User: What surface does this minibinder cover on its target, a DUF1284 domain-containing protein from Methanobacteriaceae?

Target sequence: MINMMENREGRGFEPLRIRAHHLLCMQGFQGLGYNEEFTKNMAWITDKILNEPFFLLEIITEADSICQHCPHLVQDKCDQEHPSGKIKSMDIQVLKNLKIKPGTLISSQEALSRTRNIPPAMVKKICGNCLWREDCLYYQEKSTP

Starting binder sequence: QNMTKPEMFREINRDLREGRRLARDNPQALRLLDRLQAAADDREADPDIPIDTVRSQLMMIKNKLQKIRVEARQQ

Modelled complex:
């Protein structure tokens, strides 16, 4: 079977669904993650979005294409949400800083461009408890004076 | 490269009309084009929208229009 993600999400007419905080994560991704299945999928999606500037995205606040290969996806929801809804809260905070609403259709270039304007203090607030923050190029770049 | 925002929105609207013509027998493509039209209308209504944002939206729509053209030729 040919790689299903390559052929189903974003190459045809359907937008690639990306939850908002993943727009930050993909810019900091260095191949580290929960397991090989996750990191392989993350790398493929990241490469597509960073190298195809007019790729159509839909920005959401729920499990997305990156989550589809995450060991924490249980019954279509991230098990890291409980008890506080912290993952969705990250998405909402990112959306506020990007000044877009959930469900927005946007090009990959526009989405990435908008993330460049997020203030460092806000990145620390959004990503400060992330398991991967010490290895995340985006977080490290924003935290450097 | 020297297009104004109004000129770009006129081209966006022209490209979306052409897309709907080419995809008239493709309900999935028509639904996407409706959503792209709504997104374009929202941005056109924003007087402070950055010109680079409009340019990226135009190029994204041209990318989708090309995919629609390719599929129409394969019919």
């Amino acid at each position: 079977m040919i790689n299903m993600m390559e052929n189903r999400e974003g190459r045809g007419f359907e937008p690639l669904r990306i939850r908002a905080h993943h727009l930050l994560c993909m810019q900091g991704f260095q191949g580290l993650g929960y397991n090989e299945e996750f990191t392989k999928n993350m790398a493929w999606i990241t490469d597509k979005i960073l190298n195809e500037p007019f790729f159509l995205l839909e920005i959401i606040t729920e499990a997305d294409s990156i989550c589809q290969h995450c060991p924490h996806l249980v019954q279509d929801k991230c098990d890291q949400e409980h008890p506080s809804g912290k993952i969705k809260s990250m998405d909402i905070q990112v959306l506020k800083n990007l000044k877009i609403k959930p469900g927005t259709l946007i090009s990959s270039q526009e989405a990435l461009s908008r993330t460049r304007n997020i203030p460092p203090a806000m990145v620390k607030k959004i990503c400060g408890n992330c398991l991967w923050r010490e290895d995340c190029l985006y977080y490290q770049e924003k935290s450097t004076p | 490269q020297n297009m104004t925002k109004p000129e770009m929105f006129r081209e966006i609207n022209r490209d979306l009309r052409e897309g709907r013509r080419l995809a008239r027998d493709n309900p999935q493509a028509l639904r996407l084009l409706d959503r792209l039209q709504a997104a374009a209308d929202d941005r056109e209504a924003d007087p402070d929208i950055p010109i680079d944002t409009v340019r990226s939206q135009l190029m994204m729509i041209k990318n989708k229009l090309q995919k629609i053209r390719v599929e129409a030729r394969q019919q």

Model: It covers a patch of strands bearing the target's Leu56, Glu58, Leu105 and Ser107, bordered by loops carrying Phe13 and Phe54 and a helix carrying Gln109 and Glu110. The 75-residue binder lays its second and third helices across this surface. All structures and binding changes here are computed from models of the interface, not measured.

User: What does Ala39→Val do in the binder's second helix?

Model: It ranks about the same as the start and is not kept. Either side chain only grazes the target's Leu105, so the extra bulk seems to add little.

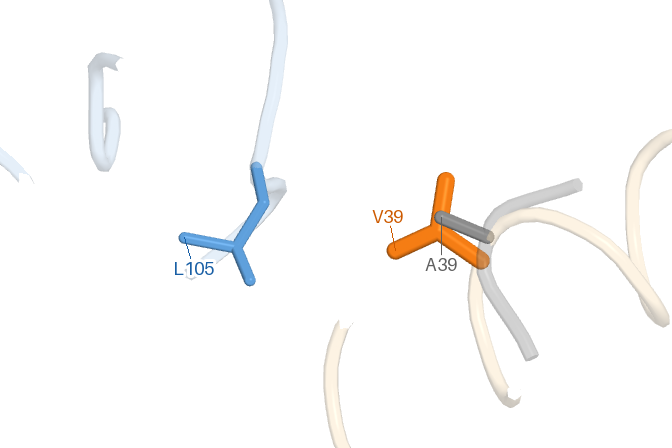
Ala39→Val beside the target's Leu105, with the old side chain gray, the new one orange and target residues blue. Only one of the repeated predictions is pictured each time, with dashes for its possible hydrogen bonds; the description keeps to bonds found in a majority of the models.

User: And Glu71→Asp, in the third helix?

Model: Predicted binding is essentially unchanged, so the starting design stays. The shorter acidic side chain rests against the target's Phe13, as glutamate does.

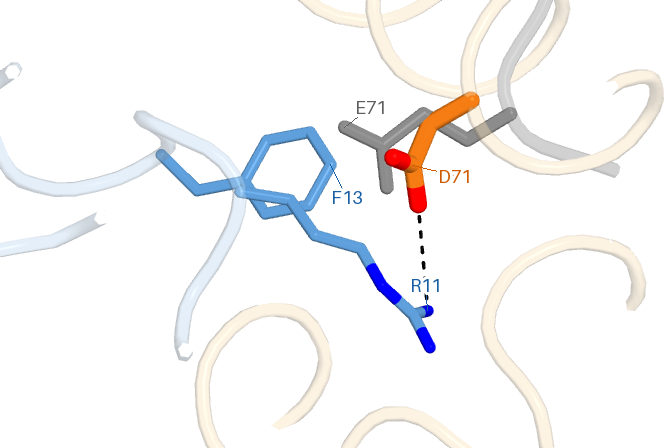
Glu71→Asp with the target's Arg11 and Phe13.

User: What about Glu71→Trp?

Model: This variant is predicted to bind better and becomes the best design so far. Tryptophan also meets the target's Phe13, and an aromatic ring probably suits that partner better than a carboxylate. Elsewhere, the binder's Thr53 gains a hydrogen bond to target Glu110, and its Met60 reaches target Ile106. Binder Arg43 loses its salt bridge to Glu110, and binder Lys64 its hydrogen bond to the target's Gly12 backbone.

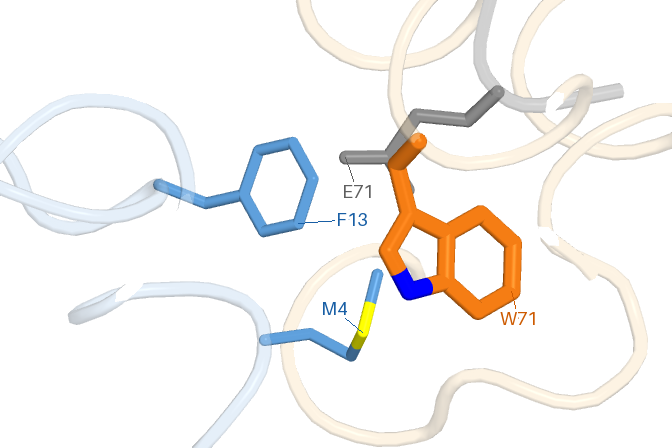
Glu71→Trp with the target's Met4 and Phe13.

User: With Trp71 carried forward, how does Leu32→Arg fare?

Model: It ranks far lower and is dropped. Leucine, on the second helix, lies against the target's Phe13 and Leu56. With arginine the binder cannot be placed reliably, plausibly because a charge is costly to bury between those nonpolar groups.

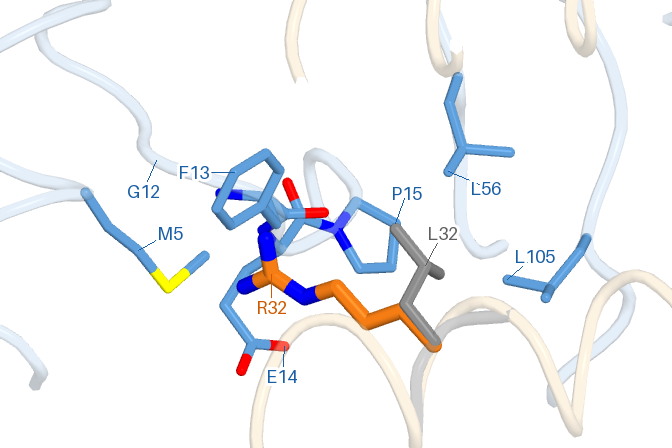
Leu32→Arg laid onto the earlier design's pose, near the target's Phe13, Pro15, Leu56 and Leu105.

User: Suppose Leu32→Ala, Ser56→Asn and Lys67→Arg come together?

Model: The combination is computed to be unfavorable. Ala32 keeps the target's Phe13 but loses its Leu56, which binder Leu36 now touches. On the third helix, Asn56 trades serine's hydrogen bond to target Ser107 for bonds to Gln109 and Glu110. Arg67 bonds to the target's Arg11 backbone, where lysine only skims Phe13. The new bonds apparently do not offset the losses, but no single replacement can be blamed.

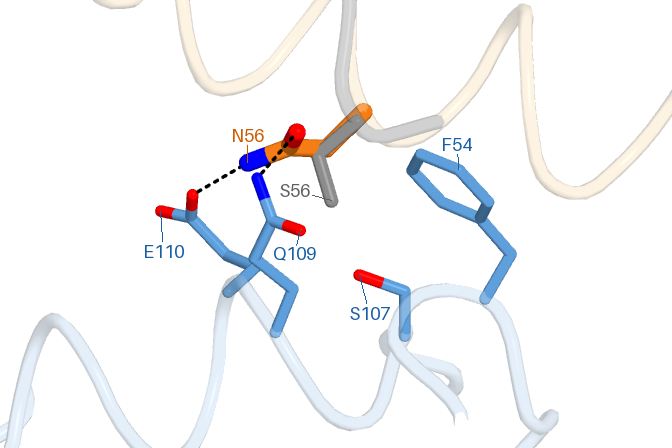
Ser56→Asn with the target's Phe54, Ser107, Gln109 and Glu110.

User: What happens with Ala29→Tyr?

Model: It comes out behind in the prediction. Both residues contact the target's Phe13 from the second helix, but the binder shifts, perhaps to accommodate the ring. Its Thr53 loses the bond to target Glu110, while its Met60 and Lys64 leave target Ile106 and Leu56, respectively. Gains such as the restored Arg43 salt bridge seem insufficient.

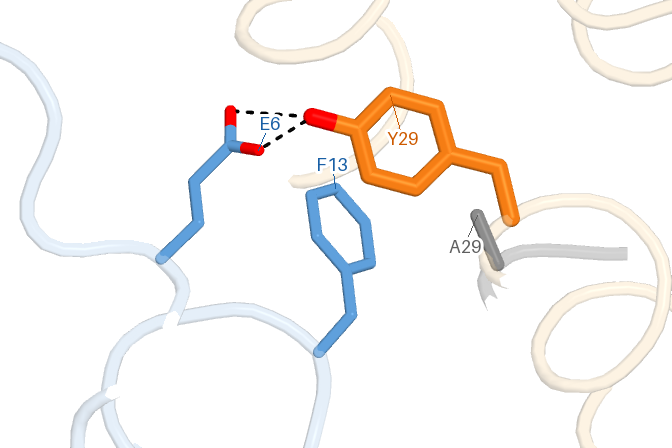
Ala29→Tyr with the target's Glu6 and Phe13.

User: And Lys64→Ile, on the third helix?

Model: It is predicted to bind far better, and Ile64 joins Trp71 in the best design so far. Lysine here touches the target's Leu56 and hydrogen-bonds to its Phe13 backbone. Isoleucine keeps only the Leu56 contact, suggesting that a nonpolar side chain is worth more there than the bond. The binder's Gln28 also reaches Phe13, and target Glu110 regains the Arg43 salt bridge while losing its bond to Thr53.

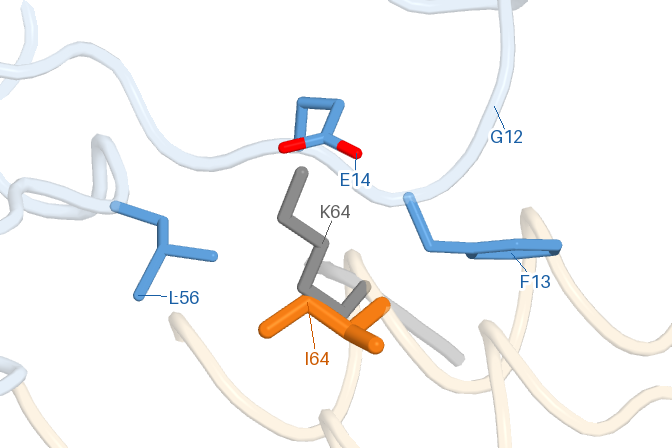
Lys64→Ile with the target's Gly12, Phe13, Glu14 and Leu56.

User: How do Asn26→His, Thr53→Val and Ser56→Ala do together?

Model: They are predicted to impair binding. His26, in a binder loop, meets the target's Phe13 more fully than asparagine, and Val53 stays against target Glu110. Ala56, however, lacks the hydroxyl that bonds to target Ser107, while the binder's Ile64 and Trp71 lose Leu56 and Phe13, respectively. These losses could explain the result, though the replacements are not separated.

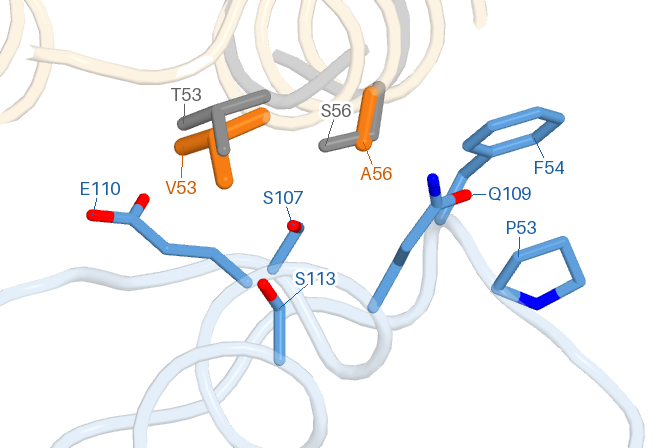
Ser56→Ala and Thr53→Val with the target's Phe54, Ser107, Gln109 and Glu110.

User: What does Leu36→Ile do?

Model: It ranks lower. Leucine reaches from the second helix to the target's Leu105, which isoleucine only brushes. Both are nonpolar and equal in size, so the position of the branch probably matters.

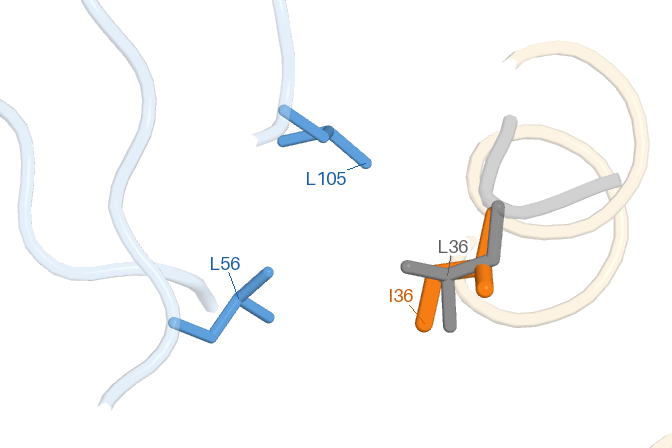
Leu36→Ile with the target's Leu56 and Leu105.

User: How does Leu32→Arg fare now that Ile64 is present?

Model: It is again predicted to bind far worse. Leucine's fit against the target's Phe13 and Leu56 gives way to a complex with no dependable arrangement, so the new contacts are unknown.

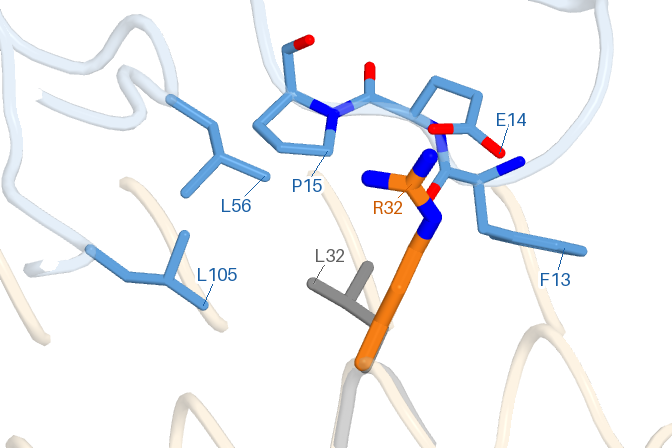
Leu32→Arg laid onto the earlier design's pose, with the target's Phe13, Glu14, Pro15, Leu56 and Leu105.

User: And Leu32→Lys?

Model: Lysine also comes out far behind in the prediction, with the binder's placement uncertain. That supports the inference that the target's Phe13 and Leu56 tolerate a positive charge poorly in place of this leucine.

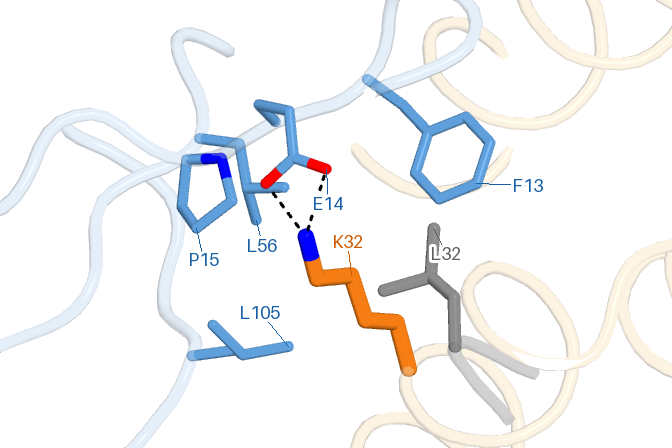
Leu32→Lys with the target's Phe13, Pro15, Leu56 and Leu105.

User: What about Asp52→Gly, in the third helix?

Model: It ranks level with the best design so far and is not adopted. Aspartate has no steady partner on the target, and glycine scarcely reaches its Glu110. That glutamate swaps the salt bridge with binder Arg43 for a hydrogen bond with binder Thr53, among other shifts that may cancel out.

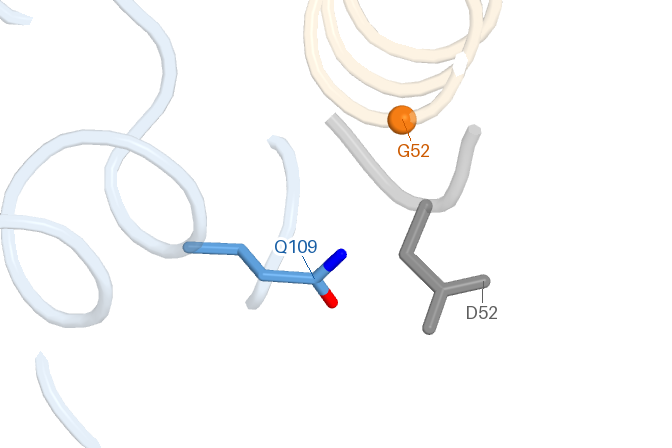
Asp52→Gly with the target's Gln109.

User: And Ala40→Val?

Model: The replacement is computed to be about neutral, so alanine stays. Neither side chain makes lasting contact with the target from this second-helix position.

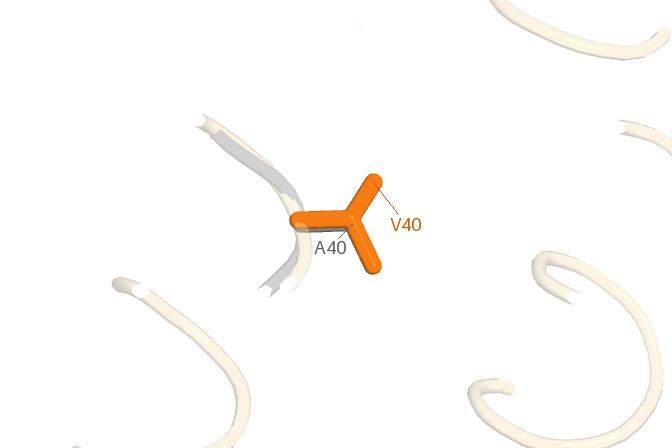
Ala40→Val, with no target residue close enough to be drawn.

User: What comes of combining Ala29→Met, Leu32→Tyr and Asp52→Thr?

Model: This variant ranks far lower. Met29 still touches the target's Phe13, and Thr52 stays off the interface. Tyr32 keeps Phe13 but meets the target's Glu14 and Pro15 instead of Leu56. The binder's Gln28 and Trp71 lose Phe13, although its Ile64 gains it. Crowding around that ring is plausible, but no replacement is isolated as the cause.

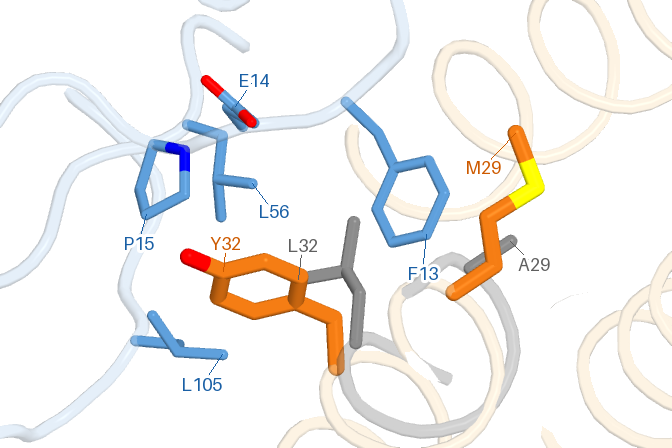
Leu32→Tyr and Ala29→Met with the target's Phe13, Glu14, Pro15 and Leu56.

User: And combining Ala39→Val, Thr53→Ser and Ile68→Val?

Model: They are predicted to improve binding, and all three enter the best design so far. Ser53 keeps threonine's contact with the target's Glu110 and adds a hydrogen bond to it. Val39 grazes target Thr104 as well as Leu105, and Val68, on the third helix, retains isoleucine's contact with Phe13. Binder Ser56 gains a bond to target Gln109 and leaves Phe54. The added bonds may help, but credit belongs to the set; Val39 alone makes no clear difference in the starting design.

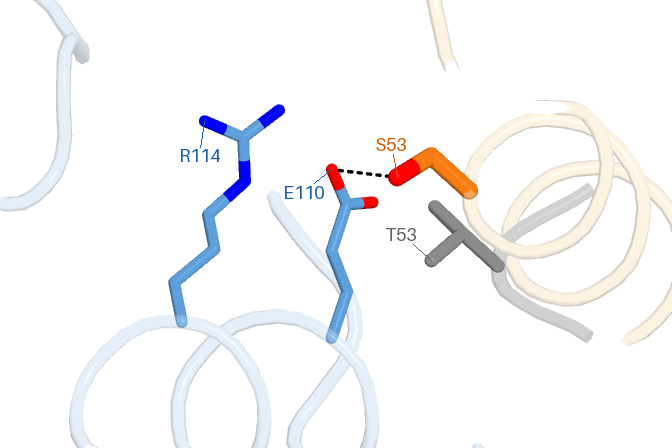
Thr53→Ser with the target's Glu110 and Arg114.

User: From there, what does Gln28→Thr do?

Model: Predicted binding hardly moves, and glutamine stays. In this design it reaches from the second helix to hydrogen-bond with the target's Glu14 and Phe13 backbone. Threonine gives up those bonds and sits against the target's Gly10 and Phe13, so the bonds appear dispensable.

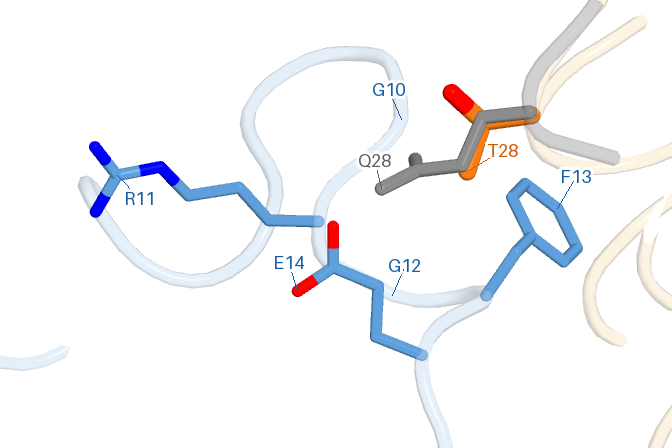
Gln28→Thr with the target's Gly10, Phe13 and Glu14.

User: How about Met60→Gln?

Model: It is predicted to bind worse. Methionine extends from the third helix across the target's Phe54, Leu56, Ile106 and Ser107. Glutamine keeps Leu56 and Ser107 and bonds to the Ile106 backbone, but loses Phe54. A polar amide is probably a poorer match for this largely nonpolar spot.

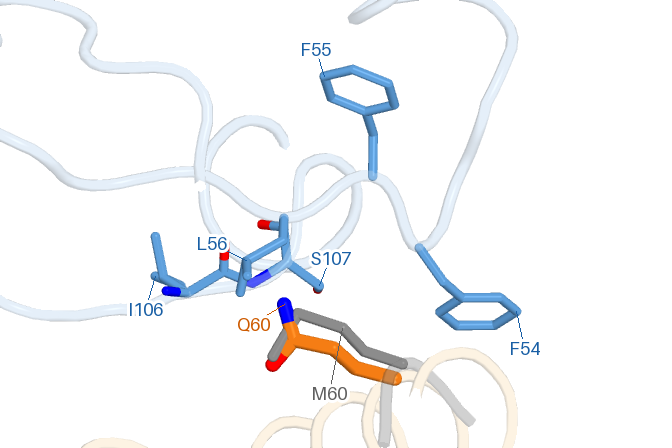
Met60→Gln with the target's Phe54, Leu56, Ile106 and Ser107.

User: What about Ala29→Met, Met60→Trp and Lys67→Val together?

Model: The set is computed to be strongly unfavorable. Met29 and Val67 keep contact with the target's Phe13, but valine cannot make lysine's bond to its Gly12 backbone. Despite its size, Trp60 loses the target's Phe54 and Ile106, retaining Leu56 and Ser107. The binder's Gln28 and Ser56 also lose hydrogen bonds. Poor fit is a reasonable inference, though each replacement's share is unknown.

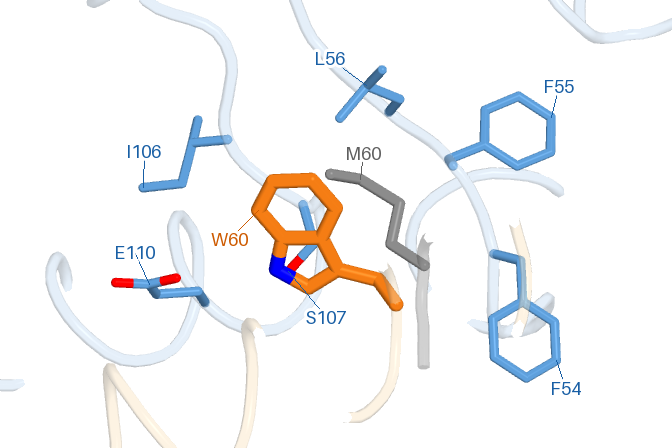
Met60→Trp with the target's Phe54, Leu56, Ile106 and Ser107.

User: Which design ranks highest overall?

Model: The one carrying Ala39→Val, Thr53→Ser, Lys64→Ile, Ile68→Val and Glu71→Trp. It is predicted to bind far better than the start, and its interface is modelled with confidence.

Its sequence: QNMTKPEMFREINRDLREGRRLARDNPQALRLLDRLQAVADDREADPDIPIDSVRSQLMMIKNILQKVRVWARQQ

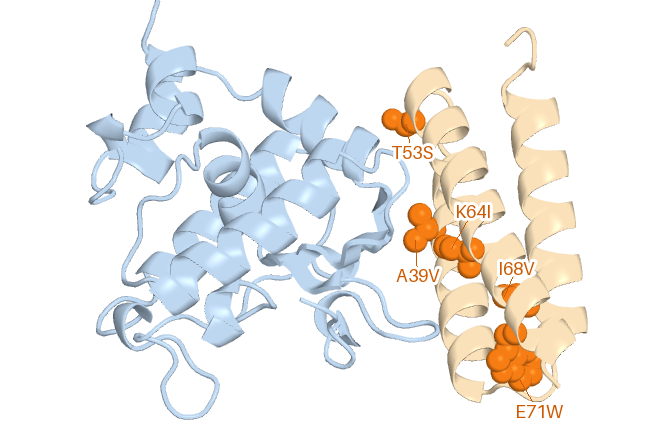
The whole final complex, with the target pale blue, the binder pale orange and side chains that differ from the start as orange spheres.

User: So what does this target want from a binder?

Model: The predictions favor well-fitted nonpolar side chains over the target's Phe13, Phe54, Leu56 and Leu105. On the binder, that means Leu32 spanning Phe13 and Leu56, Leu36 against Leu105, Met60 reaching Phe54 and Leu56, and Ile64 beside Leu56. Around Phe13, they prefer a small residue at binder position 29 and an aromatic one at 71, with Val68 alongside.

At the polar edge, the favored design uses Ser53 and Ser56 to bond with the target's Ser107, Gln109 and Glu110, though both positions vary only in combinations. Its Arg35 and Arg43 pair with target Glu58 and Glu110, but neither is tested by replacement. Single replacements at binder positions 28, 39, 40 and 52 matter little.

Above all, the predictions argue against a positive charge at binder position 32. They also disfavor tyrosine at 29, isoleucine at 36, glutamine at 60 and lysine at 64. On this surface, an extra hydrogen bond is not expected to make up for a lost nonpolar fit.